# Redesigning a minibinder for a VWFA domain-containing protein

The starting design is an 80-residue minibinder that lays three β-strands against the helices and a loop of its target, a VWFA domain-containing protein. All structures and binding effects here are computed, not measured.

Target sequence: MPNPNRRHITVILDRSGSMDRIKDDAEGGLKAFLAAQHGHPAETLISLYQFDHRYDVVYEYRPLTDLPDFTLLPAGKTALLDAIGTTLTRMQDHLEAMPDGERPSEIIVVILTDGHENASTRWRSRTAIRHLIEEQTRHGWTFHYLDATPDAFTNAAHLGIRPDTTLRFSTDRTAEALARLGRVTSHGEQGFTDDDRDATSH

Starting binder: GPFAEVDILGLRVVFFVDDEPDPRGLRFAELLFYKPGGRIFERNVDVESDTPAEIRAELVERARPIAREIQEQLAAERAQ

Backbone model:
């Protein structure tokens, strides 16, 4: 039985070279987003992964009160499909290893990117990733997709992510996008509103 | 959607196959093996066959030893 007072937020953070133009706002905004989770009544565990053409575990399943600091140092290409596939399969391995009464009842995955897939070598089928995301969505997982490109909603749809949990943002509105995500996730809201979408993009 | 979905040795296996062959005449295929309980094992292969029926048969034959390996791993975990 999942624990109704525990939730897990996983962040898959793009660190490809194009992220350099928003790195300070993305870094600061993400830290503020994590701090905002103190407003939620459940115990929140955080996992943070960064990817370019490589994949790094920054930390996993850390209590919100004990998060290490991190730095975003953008470089490299964008292996988005590999990052998603690797993260979701790791999460399933971890969930199965947890005692039944310690599993989180709410699982939230945040993907923050400003680029298009161009470097994946293992998870090369976008259709396979879409299937995986749709399977986990049917099992109650929530995917929030934040994308700085004009194609954000098309990209989300190709990944099987709902439009109401997708947010396109202009690069000068990066911190606002992460603040809106913080509200949605800390207040238990279903998704982004039209006001959120208007506030984050031109 | 998936190219096909089959049960092999107690695992649900979902196949994804590129529509077009590469310059070598091979199609990339991605295989997802679902264990009851949610664990997911991923493998990919290049397939030589060209028709859907032949591709499916080739994938089933390629997937069988992988499914056996996965089941052996799961049995070893249960013995701990």
């Amino acid at each position: 039985m999942p624990n109704p007072n525990r939730r897990h937020i996983t962040v898959i953070l793009d660190r490809s070279g194009s992220m350099d133009r928003i790195k300070d706002d993305a870094e600061g905004g993400l830290k503020a987003f994590l701090a905002a989770q103190h407003g939620h009544p459940a115990e929140t565990l955080i996992s943070l992964y960064q990817f370019d053409h490589r994949y790094d575990v920054v930390y996993e399943y850390r209590p919100l009160t004990d998060l290490p600091d991190f730095t975003l140092l953008p470089a490299g290409k964008t292996a988005l499909l590999d990052a998603i596939g690797t993260t979701l399969t790791r999460m399933q391995d971890h969930l199965e290893a947890m005692p039944d009464g310690e599993r989180p009842s709410e699982i939230i995955v945040v993907i923050l990117t400003d680029g298009h897939e161009n470097a994946s070598t293992r998870w090369r089928s976008r259709t396979a990733i879409r299937h995986l995301i749709e399977e986990q969505t049917r099992h109650g997982w929530t995917f929030h997709y934040l994308d700085a490109t004009p194609d954000a909603f098309t990209n989300a749809a190709h990944l099987g992510i709902r439009p109401d949990t997708t947010l396109r943002f202009s690069t000068d509105r990066t911190a606002e996008a992460l603040a809106r995500l913080g509200r949605v996730t800390s207040h238990g809201e279903q998704g982004f509103t039209d006001d959120d979408r208007d506030a984050t993009s031109h | 959607g998936p190219f096909a979905e089959v049960d092999i040795l107690g695992l649900r296996v979902v196949f994804f196959v590129d529509d077009e062959p590469d310059p070598r005449g091979l199609r990339f295929a991605e295989l997802l093996f679902y264990k009851p309980g949610g664990r997911i094992f991923e493998r990919n292969v290049d397939v030589e066959s060209d028709t859907p029926a032949e591709i499916r048969a080739e994938l089933v034959e390629r997937a069988r030893p992988i499914a056996r390996e996965i089941q052996e791993q799961l049995a070893a975990e249960r013995a701990q």

On binder strand 2, Arg12 forms a salt bridge with target Glu135, while Val14 and Phe16 rest against target His131. On strand 3, Tyr34 hydrogen-bonds to that histidine, and Phe28, Glu30 and Leu32 meet the target loop spanning Thr121 to Ser125. Binder Lys35 and Arg39 face the target's acidic Asp93 and Glu96. Further along strand 4, Ile40 nestles among target Thr89, Gln92 and Leu132, and Glu42 and Asn44 hold target Arg122.

Each design modifies the best one so far, called the baseline, and is compared with it.

## 1. Ile40→Leu + Asn44→Tyr

With Ile40→Leu + Asn44→Tyr, predicted binding comes out far weaker than for the baseline. No reliable pose emerges, so the new contacts are unknown. Leucine may fit differently against target Thr89, Gln92 and Leu132, and tyrosine may forfeit the hydrogen bond to the backbone of target Arg122. The starting design stays.

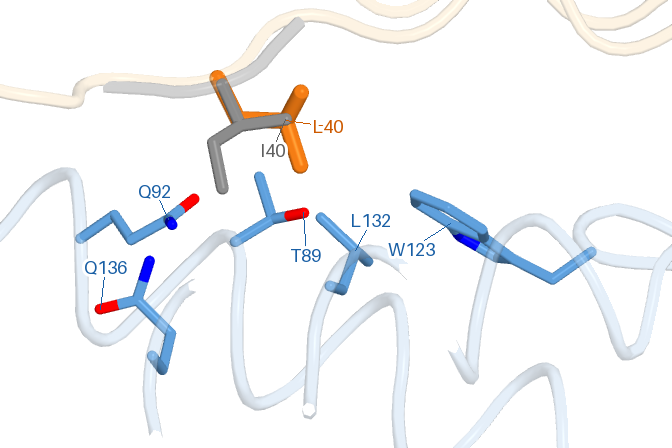
Ile40→Leu near target Thr89, Gln92 and Leu132, with the old side chain gray, the new one orange and target residues blue. Dashes in these pictures mark polar contacts in a single prediction; the text counts only contacts that most of the models share.

## 2. Phe28→Gln + Ile40→Met

The Phe28→Gln + Ile40→Met design is set against the baseline, and its predicted binding is far inferior. Gln28 adds a hydrogen bond to target Arg124. Met40 keeps target Leu132, reaches Trp123 and bonds to Gln92 through its own backbone, but leaves Thr89. Extra hydrogen bonds are no guarantee of improvement, though which replacement is responsible is unclear.

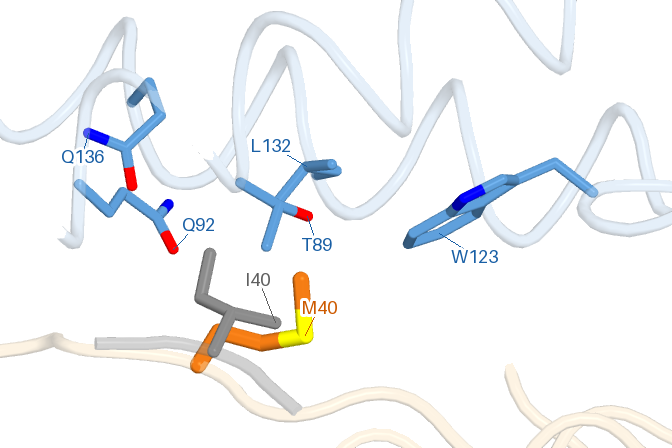
Ile40→Met among target Thr89, Gln92, Trp123 and Leu132.

## 3. Phe28→His + Val45→Ile

In this binder, Phe28→His + Val45→Ile boosts predicted binding. Histidine lies against target Arg124 as phenylalanine did, and its nitrogen-bearing ring adds a hydrogen bond. Position 45, on strand 4, has no consistent target contact before or after. His28 looks the likelier cause, but this design cannot separate the two. Both enter the baseline.

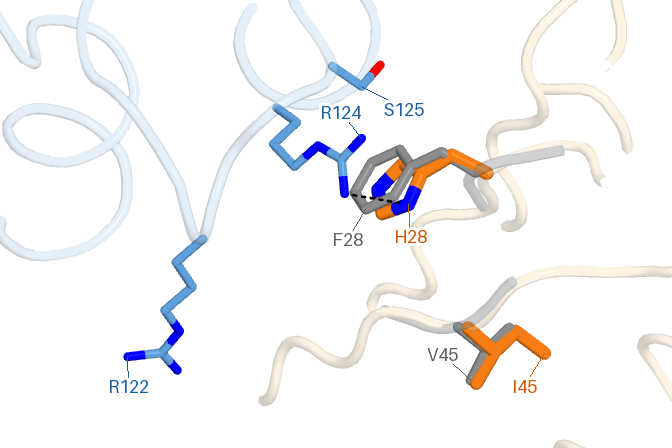
Phe28→His + Val45→Ile with target Arg122, Arg124 and Ser125.

## 4. Arg56→Leu

Arg56→Leu is predicted to destabilize the complex. Neither residue makes lasting contact with the target from this spot on the binder's first helix, so the interface doesn't explain the loss. Arginine stays.

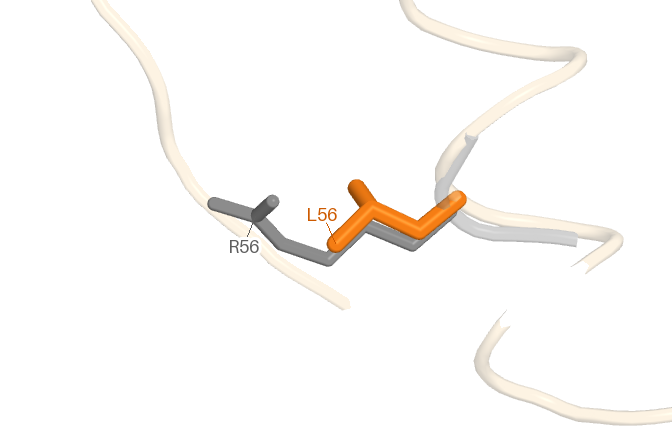
Arg56→Leu, with no target residue near enough to draw.

## 5. Glu30→Tyr

With Glu30→Tyr, modelled binding comes out weaker than for the baseline. Glutamate hydrogen-bonds to the backbone of target Arg124 and Ser125. Tyrosine touches both residues but loses those bonds and the contact with target Trp123. Binder His28 also stops packing against Arg124, and binder Asn44 loses its bond to Arg122, suggesting that the large ring crowds the target loop.

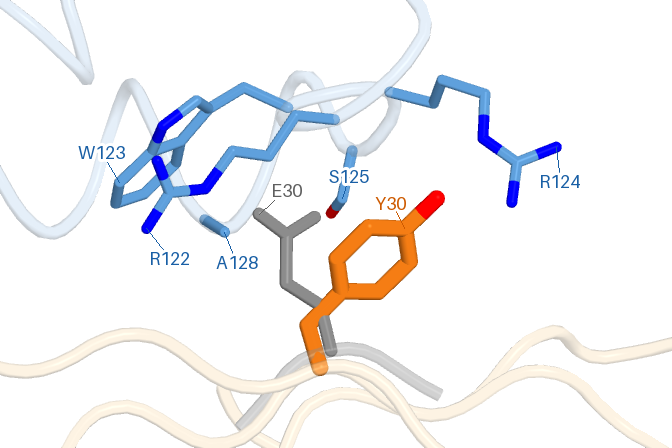
Glu30→Tyr beside target Trp123, Arg124 and Ser125.

## 6. Glu42→Asp + Glu48→Ser

Set against the baseline, the Glu42→Asp + Glu48→Ser design shows superior predicted binding. Aspartate preserves the salt bridge to target Arg122 and the contact with Trp123, while position 48, in a binder loop, stays off the interface. A shorter acid has less flexibility to lose on binding, which may help, but the unchanged contacts single out neither replacement. Both carry forward.

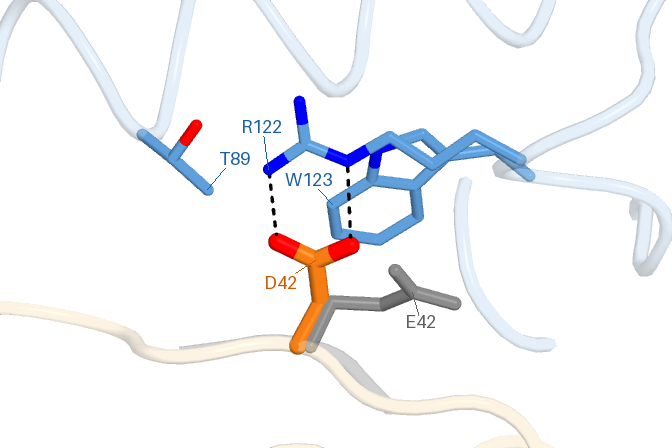
Glu42→Asp beside target Arg122 and Trp123.

## 7. Ile40→Gln

In this binder, Ile40→Gln sharply reduces predicted binding. Glutamine hydrogen-bonds to target Gln92 and touches Leu132, but gives up Thr89. Packing also lapses between binder Glu30, Lys35 and Arg39 and target Arg124, Glu96 and Asp93, respectively. Isoleucine is nonpolar and β-branched, well suited to a strand, and it probably helps seat the surrounding sheet. It stays.

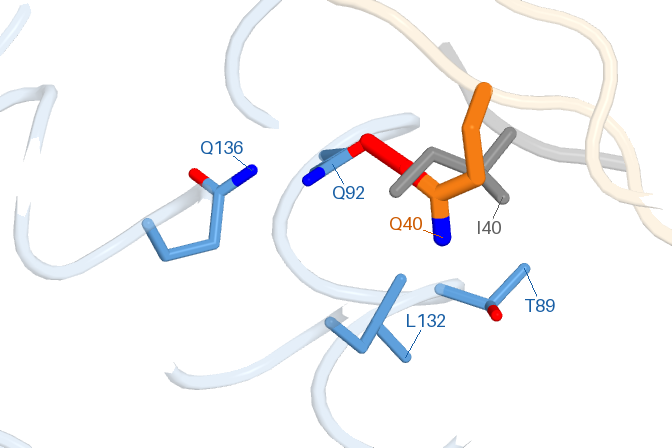
Ile40→Gln among target Thr89, Gln92 and Leu132.

## 8. Gly38→Leu + Asp42→Trp

The computed outcome of Gly38→Leu + Asp42→Trp is a much less stable complex. On strand 4, Gly38 only grazes target Gln92 and Glu96, whereas Leu38 bonds to Gln92 through its own backbone and reaches target His139. Trp42 lies against target Arg122 and Trp123 but cannot form a salt bridge. The lost charge pair or the added bulk at either site could be the cost.

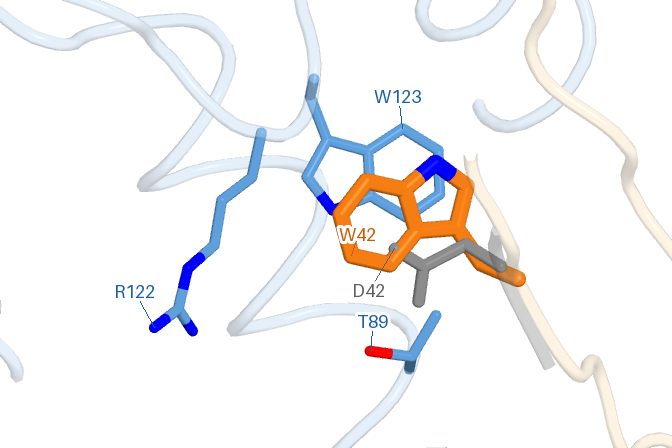
Asp42→Trp beside target Arg122 and Trp123.

## 9. His28→Phe

With His28→Phe, predicted binding comes out weaker than for the baseline. This reversal isolates one half of design 3. Phenylalanine still leans on target Arg124, but the hydrogen bond disappears, and binder Tyr34 loses touch with target Glu135. Histidine therefore earns its place, plausibly by packing and hydrogen-bonding at once.

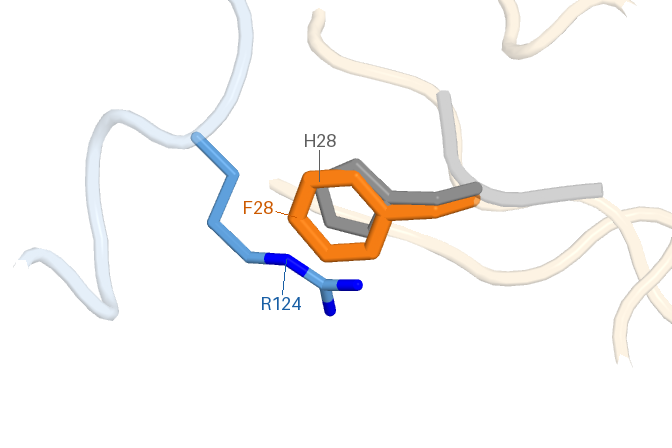
His28→Phe next to target Arg124.

## 10. Arg12→Leu + Leu32→Gln

The Arg12→Leu + Leu32→Gln design is compared with the baseline, and its computed binding is far inferior. The binder adopts a different pose. Leu12, unable to make the salt bridge to target Glu135, sits against Thr127 and Ala128 instead. Gln32 leaves target Trp123 and merely brushes Arg122 and Arg124. A charge pair and a hydrophobic contact vanish together, and either may have held the binder in register.

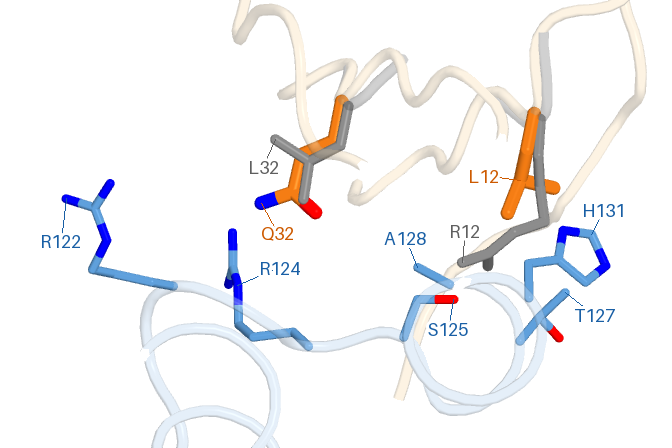
Arg12→Leu + Leu32→Gln with target Arg122, Arg124, Thr127 and Ala128, the old binder overlaid on the new pose.

## 11. Glu5→Tyr + Val14→Tyr

In this binder, Glu5→Tyr + Val14→Tyr greatly reduces predicted binding, leaving no trustworthy pose. Val14 sits against target His131, where a tyrosine may be too large. Glu5, on strand 1, has no regular target partner, but an indirect effect from replacing it remains possible.

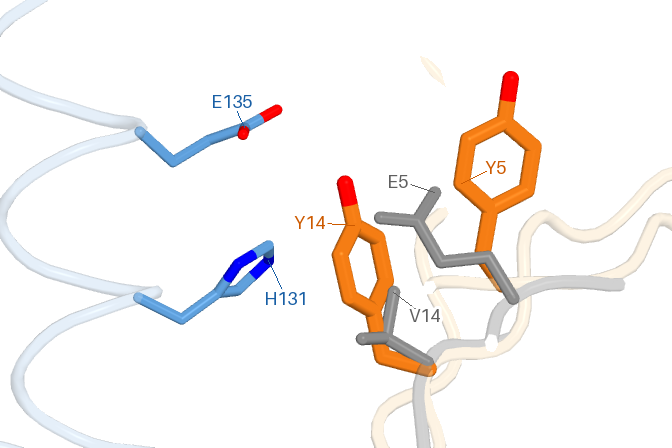
Glu5→Tyr + Val14→Tyr overlaid on the earlier design's pose, with target His131 and Glu135.

## 12. Glu5→Thr + His28→Arg

Glu5→Thr + His28→Arg is predicted to destabilize the complex severely, and the binder's placement becomes uncertain. Arginine brings a positive charge to the position facing target Arg124, so repulsion is one candidate. Threonine also removes a negative charge from strand 1, away from the interface, and this design cannot tell the two effects apart.

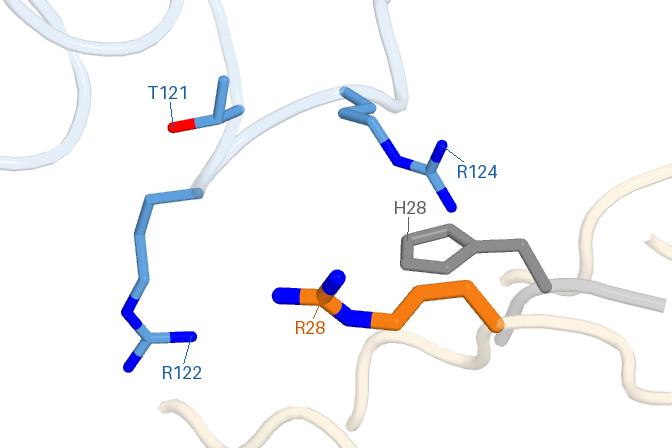
His28→Arg with target Thr121, Arg122 and Arg124.

## 13. Arg39→Gln + Ile40→Leu

With Arg39→Gln + Ile40→Leu, modelled binding comes out far weaker than for the baseline, with no dependable pose to inspect. Neutral glutamine cannot reproduce the salt bridge from Arg39 to target Asp93. Leucine moves the branch point of the side chain that meets target Thr89. Both designs containing Leu40 fare badly, but each carries a second replacement.

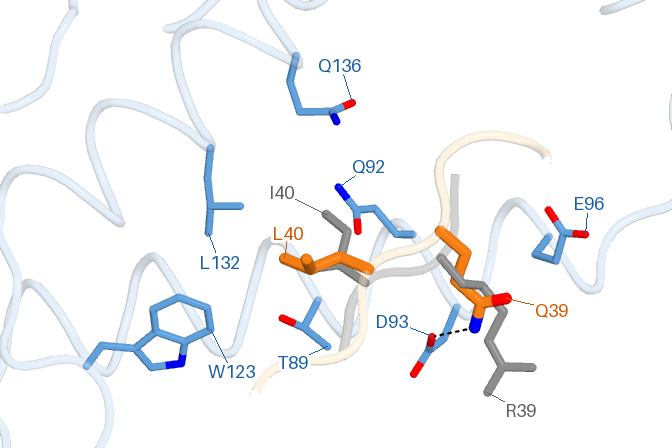
Arg39→Gln + Ile40→Leu near target Thr89, Asp93, Glu96 and Leu132.

## 14. Phe16→Gln + Tyr34→Asn

Set against the baseline, the Phe16→Gln + Tyr34→Asn design is far inferior in predicted binding and finds no convincing pose. In the baseline, Phe16 covers target Thr127, Ala128 and His131, while Tyr34 hydrogen-bonds to His131 and touches Glu135. Two smaller, polar amides probably cannot supply the broad surface these rings lay along the target helix.

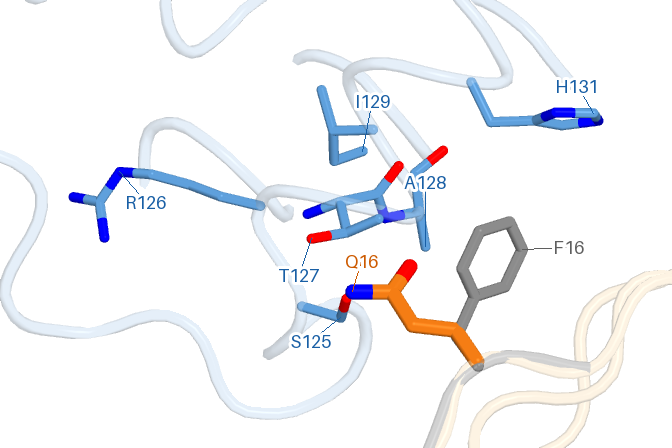
Phe16→Gln overlaid on the earlier design's pose, near target Thr127, Ala128 and His131.

## 15. Glu30→Thr

In this binder, Glu30→Thr boosts predicted binding. Threonine gives up the packing against target Trp123, Arg124 and Ser125, along with the backbone hydrogen bonds, and touches target Ala128 instead. Binder Tyr34 also loses its contact with target Glu135.

The contacts alone would not suggest a gain. One reading is that compact, β-branched threonine suits the strand and avoids partly burying a charge, without the bulk that tyrosine brought. Thr30 joins the baseline.

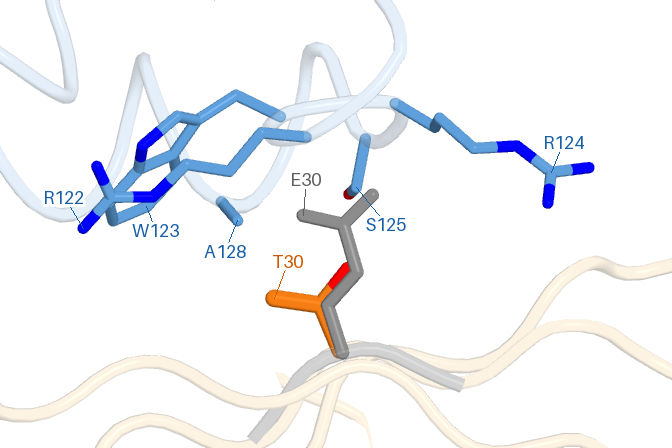
Glu30→Thr with target Trp123, Arg124, Ser125 and Ala128.

## 16. His28→Arg

His28→Arg leaves the predicted stability of the complex about unchanged. Arginine still rests against target Arg124, but the hydrogen bond gives way to a close pairing of like charges, and binder Ile40 loses contact with target Gln92. Arginines can stack their flat ends, which may offset the repulsion. The result casts suspicion on Glu5→Thr in design 12, although position 30 has changed since then too. His28 stays.

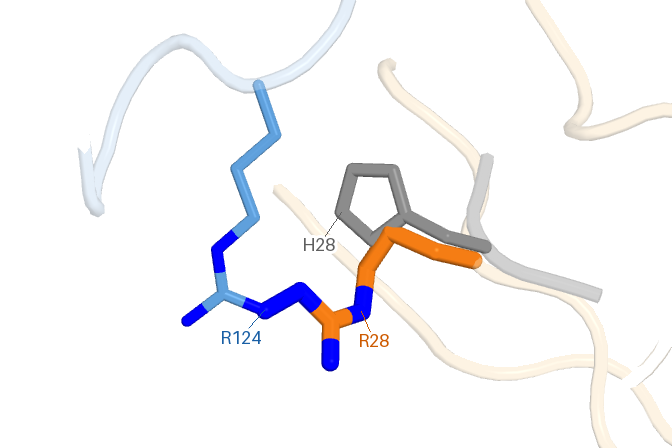
His28→Arg next to target Arg124.

## The final design and what the target wants

The best design is number 15, carrying Phe28→His + Glu30→Thr + Glu42→Asp + Val45→Ile + Glu48→Ser. Its predicted binding is far better than that of the starting design, and its interface is modelled with confidence.

Final binder: GPFAEVDILGLRVVFFVDDEPDPRGLRHATLLFYKPGGRIFDRNIDVSSDTPAEIRAELVERARPIAREIQEQLAAERAQ

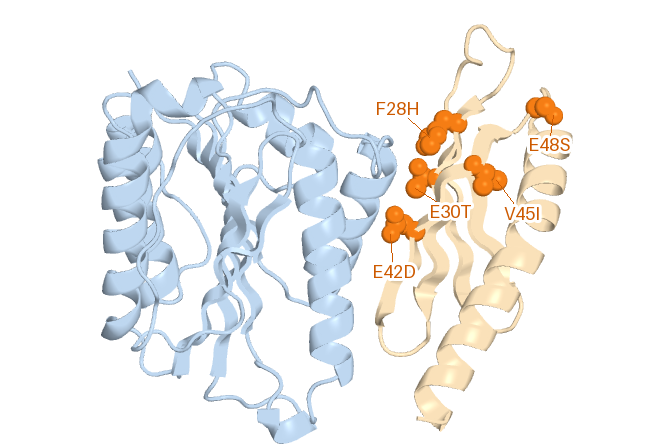
The final complex, with the target pale blue, the binder pale orange and side chains that differ from the start as orange spheres.

The predictions favor a sheet with a nonpolar and aromatic middle. Binder Phe16 and Tyr34 meet target His131, Leu32 meets target Trp123 and Leu132, and Ile40 fits among target Thr89, Gln92 and Leu132. Every design that replaces Ile40 does far worse, although only glutamine is tested alone.

Around this middle, they favor complementary charges: binder Arg12, Lys35, Arg39 and Asp42 opposite target Glu135, Glu96, Asp93 and Arg122, respectively. Near the target loop, the preferred binder residues are a histidine at 28 that packs and hydrogen-bonds (arginine does about as well alongside Thr30) and a small, neutral threonine at 30, with Asn44 holding the loop's backbone.

The predictions argue against a bulky ring at binder position 30 and against trading the fit of Ile40 for a hydrogen bond. Less directly, the paired replacements warn against removing salt bridges, shrinking the aromatics at 16 and 34, or enlarging Val14. Even positions off the interface deserve care, as Arg56→Leu shows.